# A minibinder against the helical face of a GNAT acetyltransferase

A phenylalanine sat on one of the target's helices, offering its ring to a binder amid methionines, leucines and an isoleucine. Acidic residues lay to one side of this greasy patch, and glutamine and histidine side chains to another. The target was an acetyltransferase of the GNAT family from Candidatus Izimaplasma, possibly one domain of the full protein, and the binder was a helical miniprotein of 77 residues.

Target sequence: MYEVKFINSMDEFLDATQIILLLKDQMEYIGSPKTNEQLMKTIQLAFKQENAYLLVISDNSHVIGFAFFNIAIGMESAGKYLWLNEMHIHKNYRSKGYGKILFEEMRKWCEENQVVRIMGMADDSEERTKNFYKQQGAEIYKQDIISFKLKK

Starting binder: SGLSIDDPEGRARMRETAREAQEAKRAGDDEEIRYILLSFMVAILTYDDLGPFAEVERSASDISSVADAFDRLARSY

This is the structural model for those sequences.
Amino acid sequence: MYEVKFINSMDEFLDATQIILLLKDQMEYIGSPKTNEQLMKTIQLAFKQENAYLLVISDNSHVIGFAFFNIAIGMESAGKYLWLNEMHIHKNYRSKGYGKILFEEMRKWCEENQVVRIMGMADDSEERTKNFYKQQGAEIYKQDIISFKLKK
Amino acid sequence: SGLSIDDPEGRARMRETAREAQEAKRAGDDEEIRYILLSFMVAILTYDDLGPFAEVERSASDISSVADAFDRLARSY
């Protein structure tokens, strides 16, 4: 059977390995590949922050998927909002309802923690992704993103 | 990844990882042990090849004991 829980350290060694491998696949899929070192450092940084979260759904010894998100304060939201940075289900577990389960657990957590809005981005060409979020009740609309690359 | 434990290079990398983890253990640096072992596993394994390493985690109660179990597994190759 499945379990949904937050992970806030690398103490679950094999789970951490599976999560990093899934993140690597996701970054390659969206055209933004990362090295193992970049991913490991980013996750370790997230574990040291109070506002970054990793919610994992697993089936015994297998990680099925995860949601990685940040909690922020927004003047427009007049409160806390969740920015959904990455959400990914392993290819062997897709279309079996696990994405819905993971999202519903995240929504329940938001209610318990006074988070008033869940936000994220979907590629305009990704109709399956957009339809998934619409089925969860999302309003989908377009805005320009303003982005500056900064020197290291 | 570019390495496999079915190849001499992958096995050599595994043995070097085991040595590095033992050195971090002697220094009492648990976080370094985690980083060393995780770096190896992410570099050499795929999602579907984790089976041999599941027993390493299950056989140990802490990261120091995981390093010892990993060392024993590395010697079996």

All structures and binding outcomes here were computed, and none was measured. Each round made one or more swaps in the incumbent, the best design so far, and was judged against it.

At the start, binder helix 2 lay across target F13, T17, I20 and M40, while helix 3 reached target L14, Q18 and H90.

## The hydrophobic patch and its rim

Round 1 tried E57→L in binder helix 3. The glutamate had rested against target E12 and L14 and hydrogen-bonded to the backbone of F13 and L14. Affinity was expected to stay about the same, so the starting design remained the incumbent. The leucine lay against target F13, L14 and T17, and this nonpolar contact may have roughly repaid the lost hydrogen bonds.

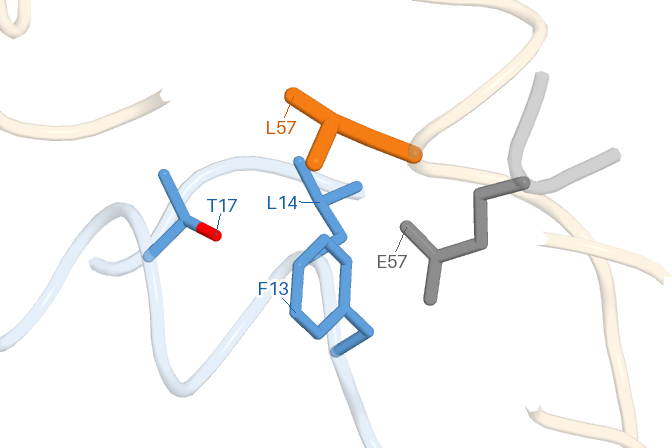
E57→L by target F13, L14 and T17, with the old binder laid onto the new pose; in the close-ups the old side chain is gray, the new one orange and the target's residues blue. Throughout, dashed lines are the polar contacts of just the one model drawn; the description keeps to bonds found in a majority of the models.

Round 2 made L38→M in helix 2, where the leucine had spanned target M10, F13, A16, T17, I20 and M40. No real change in affinity was expected, and the swap was set aside. Methionine kept only M10, F13 and A16, suggesting that a nonpolar residue here did not need to cover the whole patch.

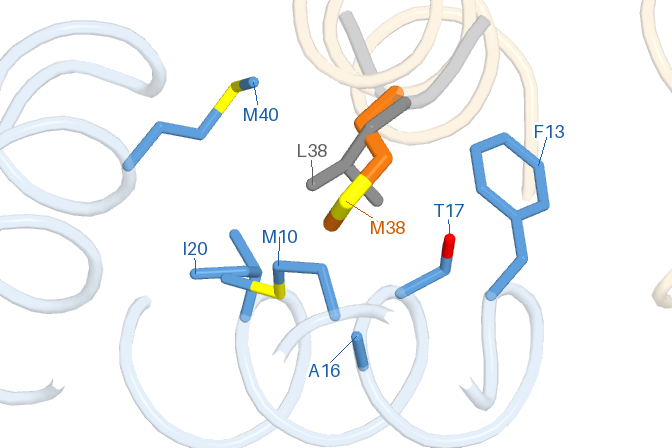
L38→M among target M10, F13, A16, T17, I20 and M40.

In round 3 came Y47→W in helix 3. The tyrosine had nestled against target Q18, H62 and H90, with hydrogen bonds to Q18 and the backbone of V63. The swap was expected to reduce affinity and was dropped. The variant could not be placed reliably on the target. Tryptophan is bulkier and lacks the hydroxyl, so it probably could not reproduce tyrosine's fit at this polar edge.

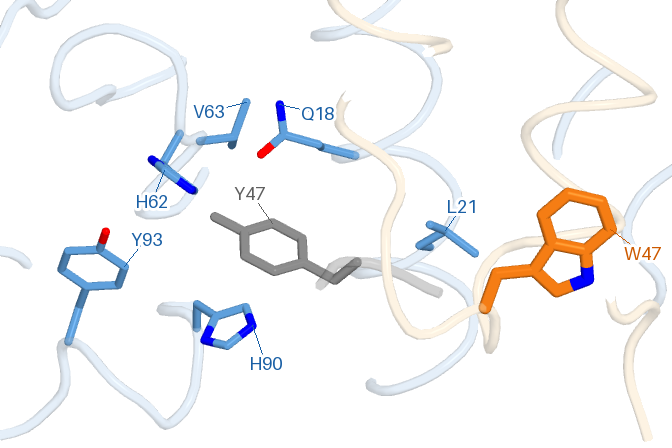
Y47→W, laid onto the earlier pose, near target Q18, H62, V63 and H90.

Round 4 tested R58→F, at a helix 3 position with no consistent target contact. Lower affinity was expected, and the arginine stayed. No dependable binding arrangement emerged, and the old contacts did not explain why.

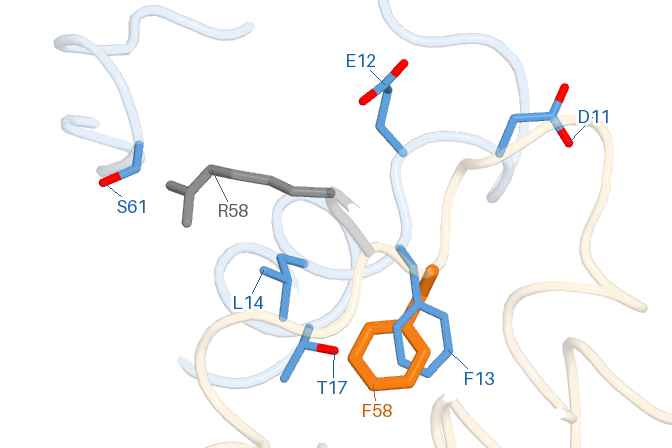
R58→F, laid onto the earlier pose, near target E12, F13, L14 and S61.

## Across binder helices 2 and 3

Round 5 combined Y35→E, L38→F, Y47→D and E57→L. Binder Y35 had leaned on target M40, L38 had covered the hydrophobic patch, Y47 had met Q18 and the histidines, and E57 had bonded to the backbone at F13 and L14. Together the swaps were expected to reduce affinity, and none was kept. The pose became uncertain. Trading two aromatic contacts for acids was a plausible cause, though no single swap could be blamed.

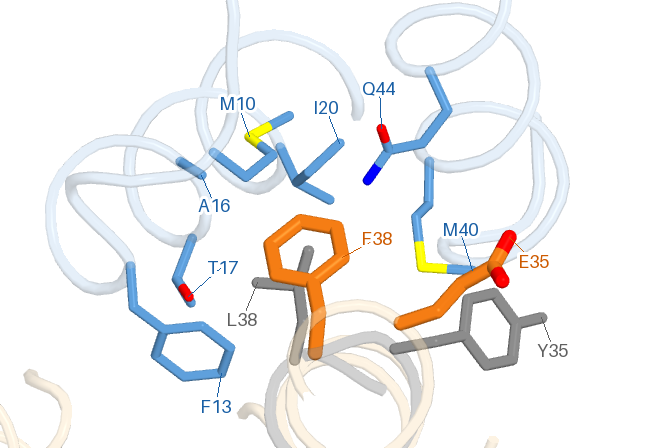
L38→F and Y35→E by target M10, F13, I20, M40 and Q44.

Round 6 brought S39→R, V42→T, Y47→M and L50→W. The serine had touched target M40, the valine T17, I20 and N36, the tyrosine Q18, H62, V63 and H90, and the leucine Q18. A reduction in affinity was expected, so the incumbent stood. This variant also lacked a trustworthy pose. Larger side chains at binder positions 39 and 50 may have crowded the interface, and the tyrosine hydroxyl was gone too, but these effects could not be separated.

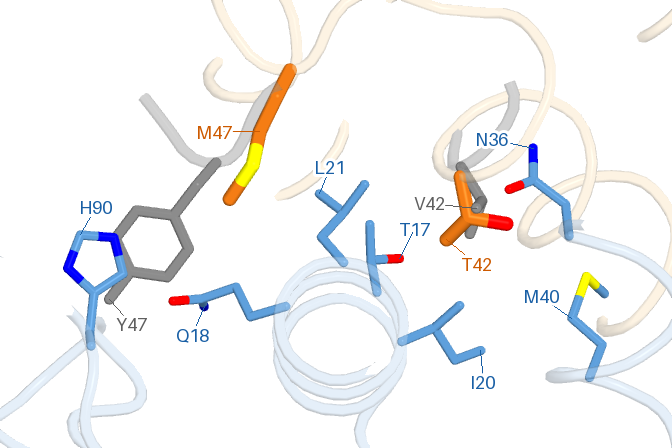
Y47→M and V42→T, laid onto the earlier pose, near target T17, Q18, I20, N36 and H90.

Round 7 changed only the leucine lying between target M10, F13, I20 and M40, with L38→E. The glutamate was expected to reduce affinity and was discarded. No convincing complex was modelled. Burying a carboxylate among nonpolar side chains strips it of water without supplying a partner, which likely explained why methionine was tolerated here and glutamate was not.

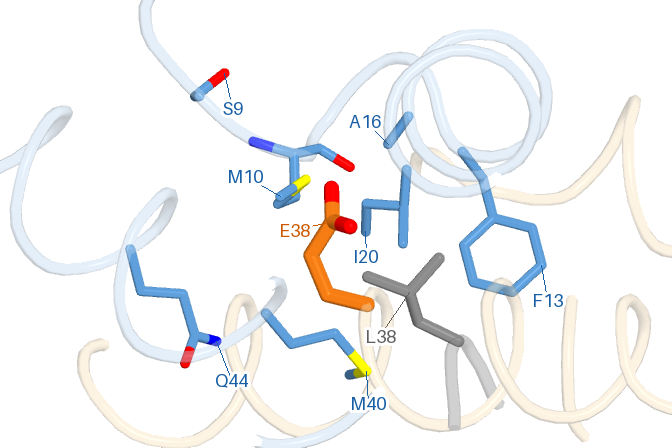
L38→E, laid onto the earlier pose, among target M10, F13, A16, I20 and M40.

With E57→R, round 8 reversed the charge of the residue that had touched target E12 and bonded to the backbone of F13 and L14. Expected affinity hardly moved, and the incumbent was retained. The arginine lay along target L14 and formed a salt bridge with D15. Acidic, nonpolar and basic residues had now fared alike, suggesting a rim position where different interactions could stand in for one another.

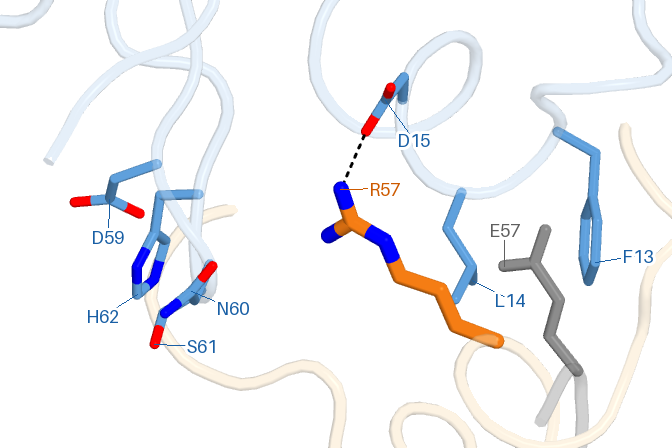
E57→R near target F13, L14 and D15.

Round 9 introduced M41→W in helix 2, where the methionine had rested on target F13. This was expected to reduce affinity, so methionine remained. The variant's position on the target was unresolved. A rigid indole may have been too bulky for a space that a flexible chain could adapt to.

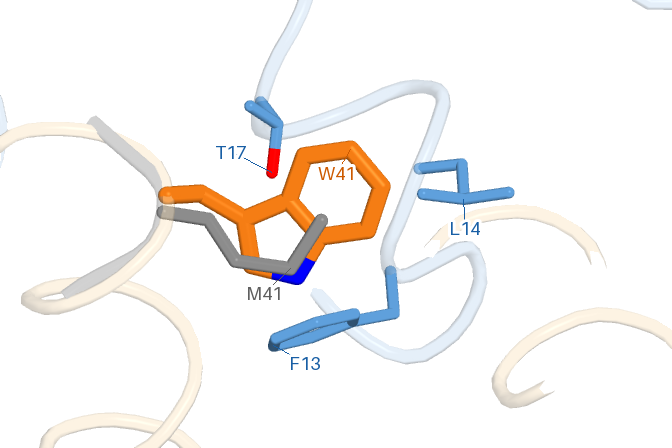
M41→W, laid onto the earlier pose, by target F13, L14 and T17.

Round 10 grouped Y35→L, Y47→H, F53→Y and A54→L. The two tyrosines had contacted target M40 and the Q18–H90 edge respectively, while F53 and A54 had only grazed target L14. Affinity was expected to fall, and the group was rejected. No reliable pose was found. Histidine may have been too short to reach the backbone of target V63, which would fit the other replacements of binder Y47, although the accompanying swaps left the cause open.

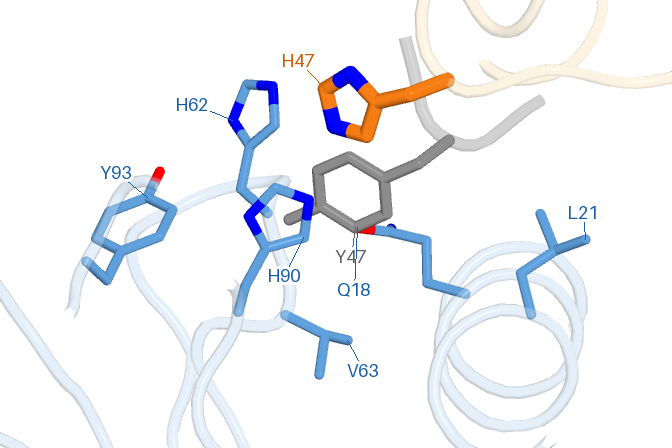
Y47→H, laid onto the earlier pose, near target Q18, H62, V63 and H90.

## Helix 2 beside target D11 and F13

Round 11 made R34→K, replacing an arginine that had formed a salt bridge with target D11. The swap was expected to enhance affinity, and this design became the incumbent. Lysine kept the salt bridge and also lay against target F13, while binder L38 lost its contact with that ring. The slimmer side chain may have suited a spot where an acid bordered a nonpolar surface, meeting one with its amine and the other with its carbon chain.

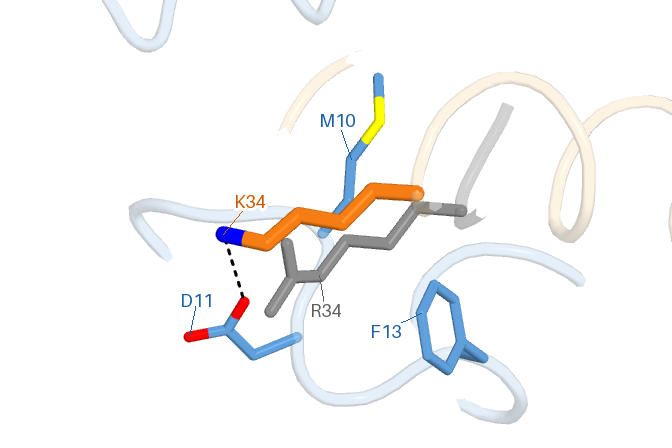
R34→K with target M10, D11 and F13.

Round 12 tried E31→Y, one turn earlier in helix 2, where the glutamate had made no lasting contact with the target. Reduced affinity was expected, and the K34 design stayed in place. The binding arrangement became doubtful, for reasons the contacts did not reveal.

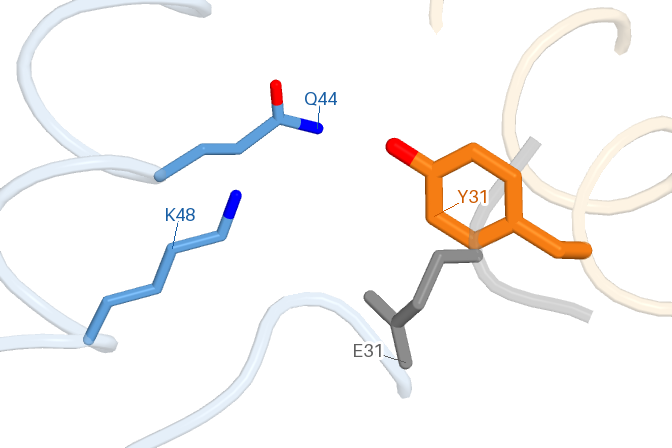
E31→Y near target Q44 and K48.

Round 13 joined L37→I, M41→Y, F53→L and I63→M. Binder L37 and I63, the latter in helix 4, had touched target F13, M41 had touched F13 and T17, and F53 had brushed L14. The combination was expected to reduce affinity and was not carried forward. Each new residue kept its predecessor's partners, and binder L38 even regained target F13, so the contacts did not account for the loss. A poorer fit around the ring was one possibility.

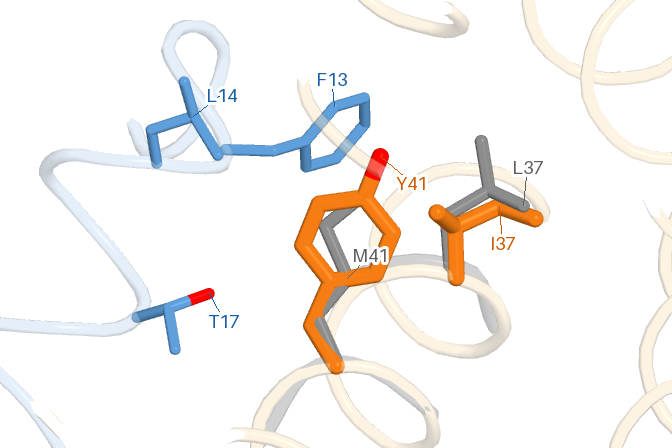
M41→Y and L37→I by target F13, L14 and T17.

## The N36 and L14 flanks of the target

Round 14 combined V42→T, A43→S, A54→L and E57→L. The valine had sat against target T17, I20 and N36, the alanines had skimmed N36 and L14 respectively, and the glutamate had touched E12 and bonded to the backbone of F13. This set was expected to enhance affinity greatly, and all four swaps entered the new incumbent.

Binder T42 kept valine's partners, added target L21, and hydrogen-bonded to N36 and, through its own backbone, to K24. Binder S43 only brushed target K24 and N36. In helix 3, L54 lay against target L14 and Q18, and L57 against L14. Elsewhere, the backbone of binder S39 bonded to target N36, and binder D48 gained a hydrogen bond to H90 and a salt bridge with K91. Binder K34 lost its salt bridge, and Y35 lost target M40 and Q44.

Threonine resembles valine in shape but carries a hydroxyl, which plausibly suited the border between target I20 and N36, while the leucines may have covered L14 better. No swap could take the credit alone. E57→L by itself had been neutral, and V42→T and A54→L had each appeared in unfavorable groups.

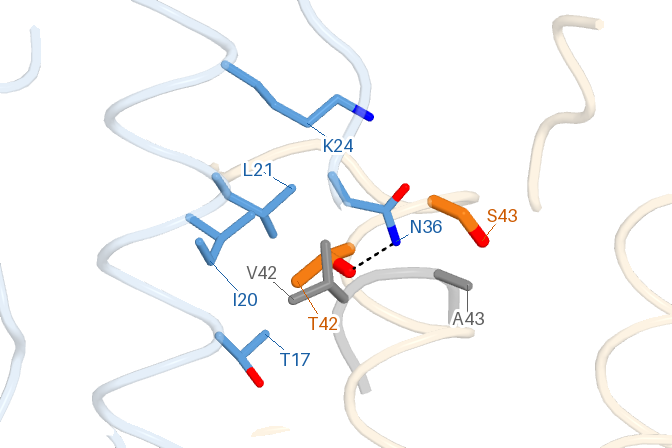
V42→T and A43→S among target T17, I20, L21, K24 and N36.

Round 15 tested S39→L, at the residue whose backbone now bonded to target N36. It was expected to leave affinity essentially unchanged, and serine was kept. The leucine made only glancing contact with target N36 and M40, and the hydrogen bond was no longer seen. The extra nonpolar bulk apparently found little to cover.

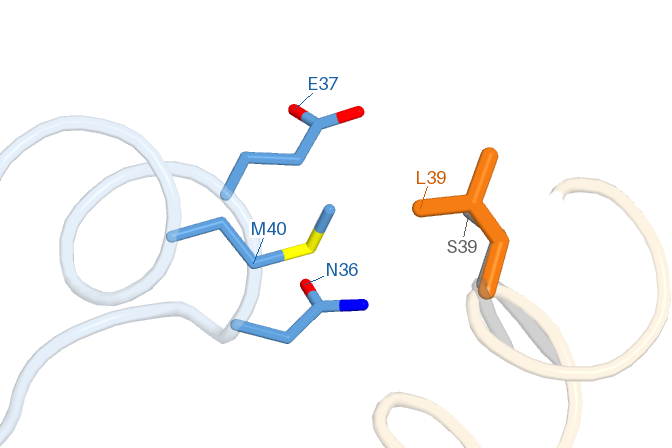
S39→L near target N36, E37 and M40.

## Between target F13 and M40

Round 16 made L37→Y, where the leucine had lain against target F13. A large reduction in affinity was expected, and the swap was abandoned. The binder could no longer be positioned with confidence. A long ring with a polar tip may have fitted poorly against F13 or disturbed the packing of the binder's own helices.

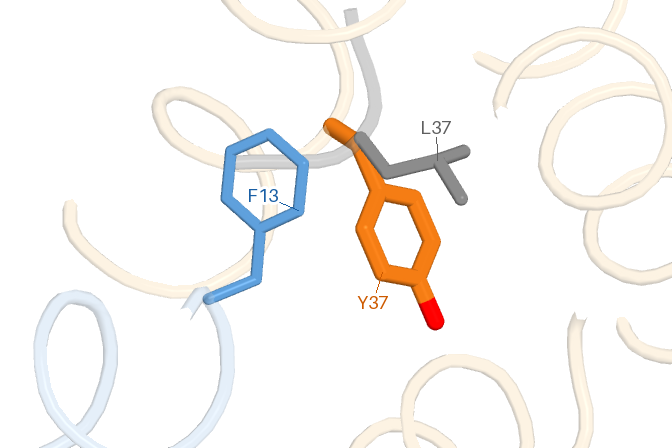
L37→Y beside target F13.

Round 17 tried L38→V. In the incumbent, this leucine had touched target A16, T17 and M40. The valine was expected to enhance affinity, and it was adopted. It met target M10, F13 and M40, while binder K34 recovered its salt bridge with D11 and gained contact with M10. In exchange, binder L37 and M41 lost target F13, D48 lost its hydrogen bond to H90, and E31 came close to the like-charged D11. A shorter side chain, still nonpolar like the tolerated methionine, may have let this end of helix 2 settle more comfortably.

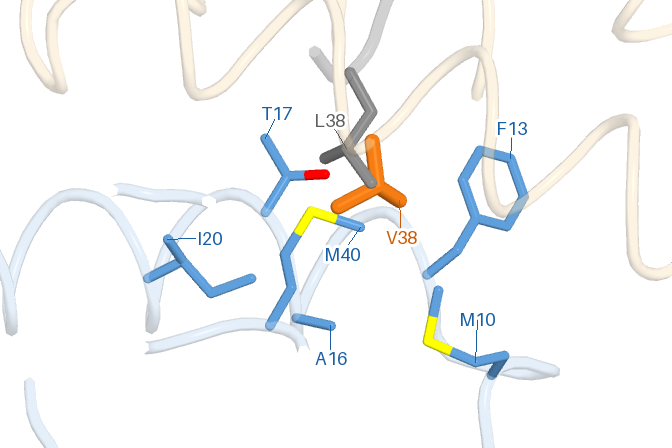
L38→V among target M10, F13, A16, T17, I20 and M40.

## The whole interface

The round 17 design was the best overall, carrying R34→K, L38→V, V42→T, A43→S, A54→L and E57→L. Its interface was modelled with confidence, and its expected affinity was far above that of the start.

Final binder: SGLSIDDPEGRARMRETAREAQEAKRAGDDEEIKYILVSFMTSILTYDDLGPFLEVLRSASDISSVADAFDRLARSY

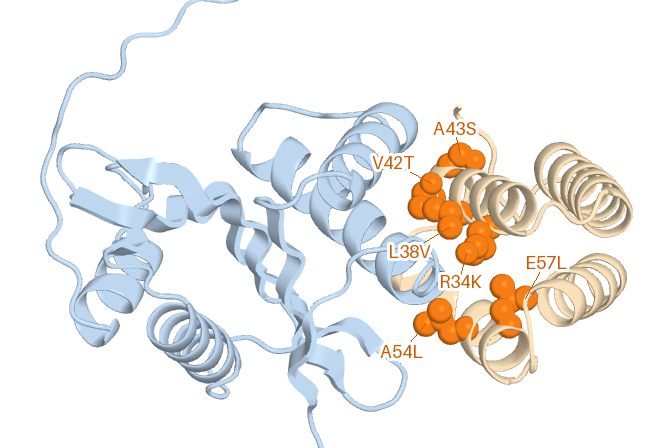
The final complex, with the target pale blue, the binder pale orange and the side chains that differ from the start as orange spheres.

The predictions favored modestly sized nonpolar side chains over target M10, F13 and M40. Valine did best at binder position 38, supported by Y35 against M40 and by I63 and V66 against F13. Lysine at position 34 served both the target's acidic D11 and its neighboring nonpolar surface.

On the flanks, they favored a combination of threonine at position 42, between target I20 and N36, and leucines at 54 and 57 over target L14. Binder L50 covered target T17, Q18 and L21, and Y47 lay against L22 and H90 while bonding to the backbone of V63. Positions 39 and 57 tolerated some variety.

The predictions argued against an acid at binder position 38, bulky aromatics at 37 and 41, and replacing Y47. They also disfavored aromatics at 31 and 58, even though neither position had a steady contact when tested; binder R58 ended up hydrogen-bonded to the backbone of target S61. Overall, they favored a compact nonpolar center around target F13, with polar groups placed where the rim offered them partners.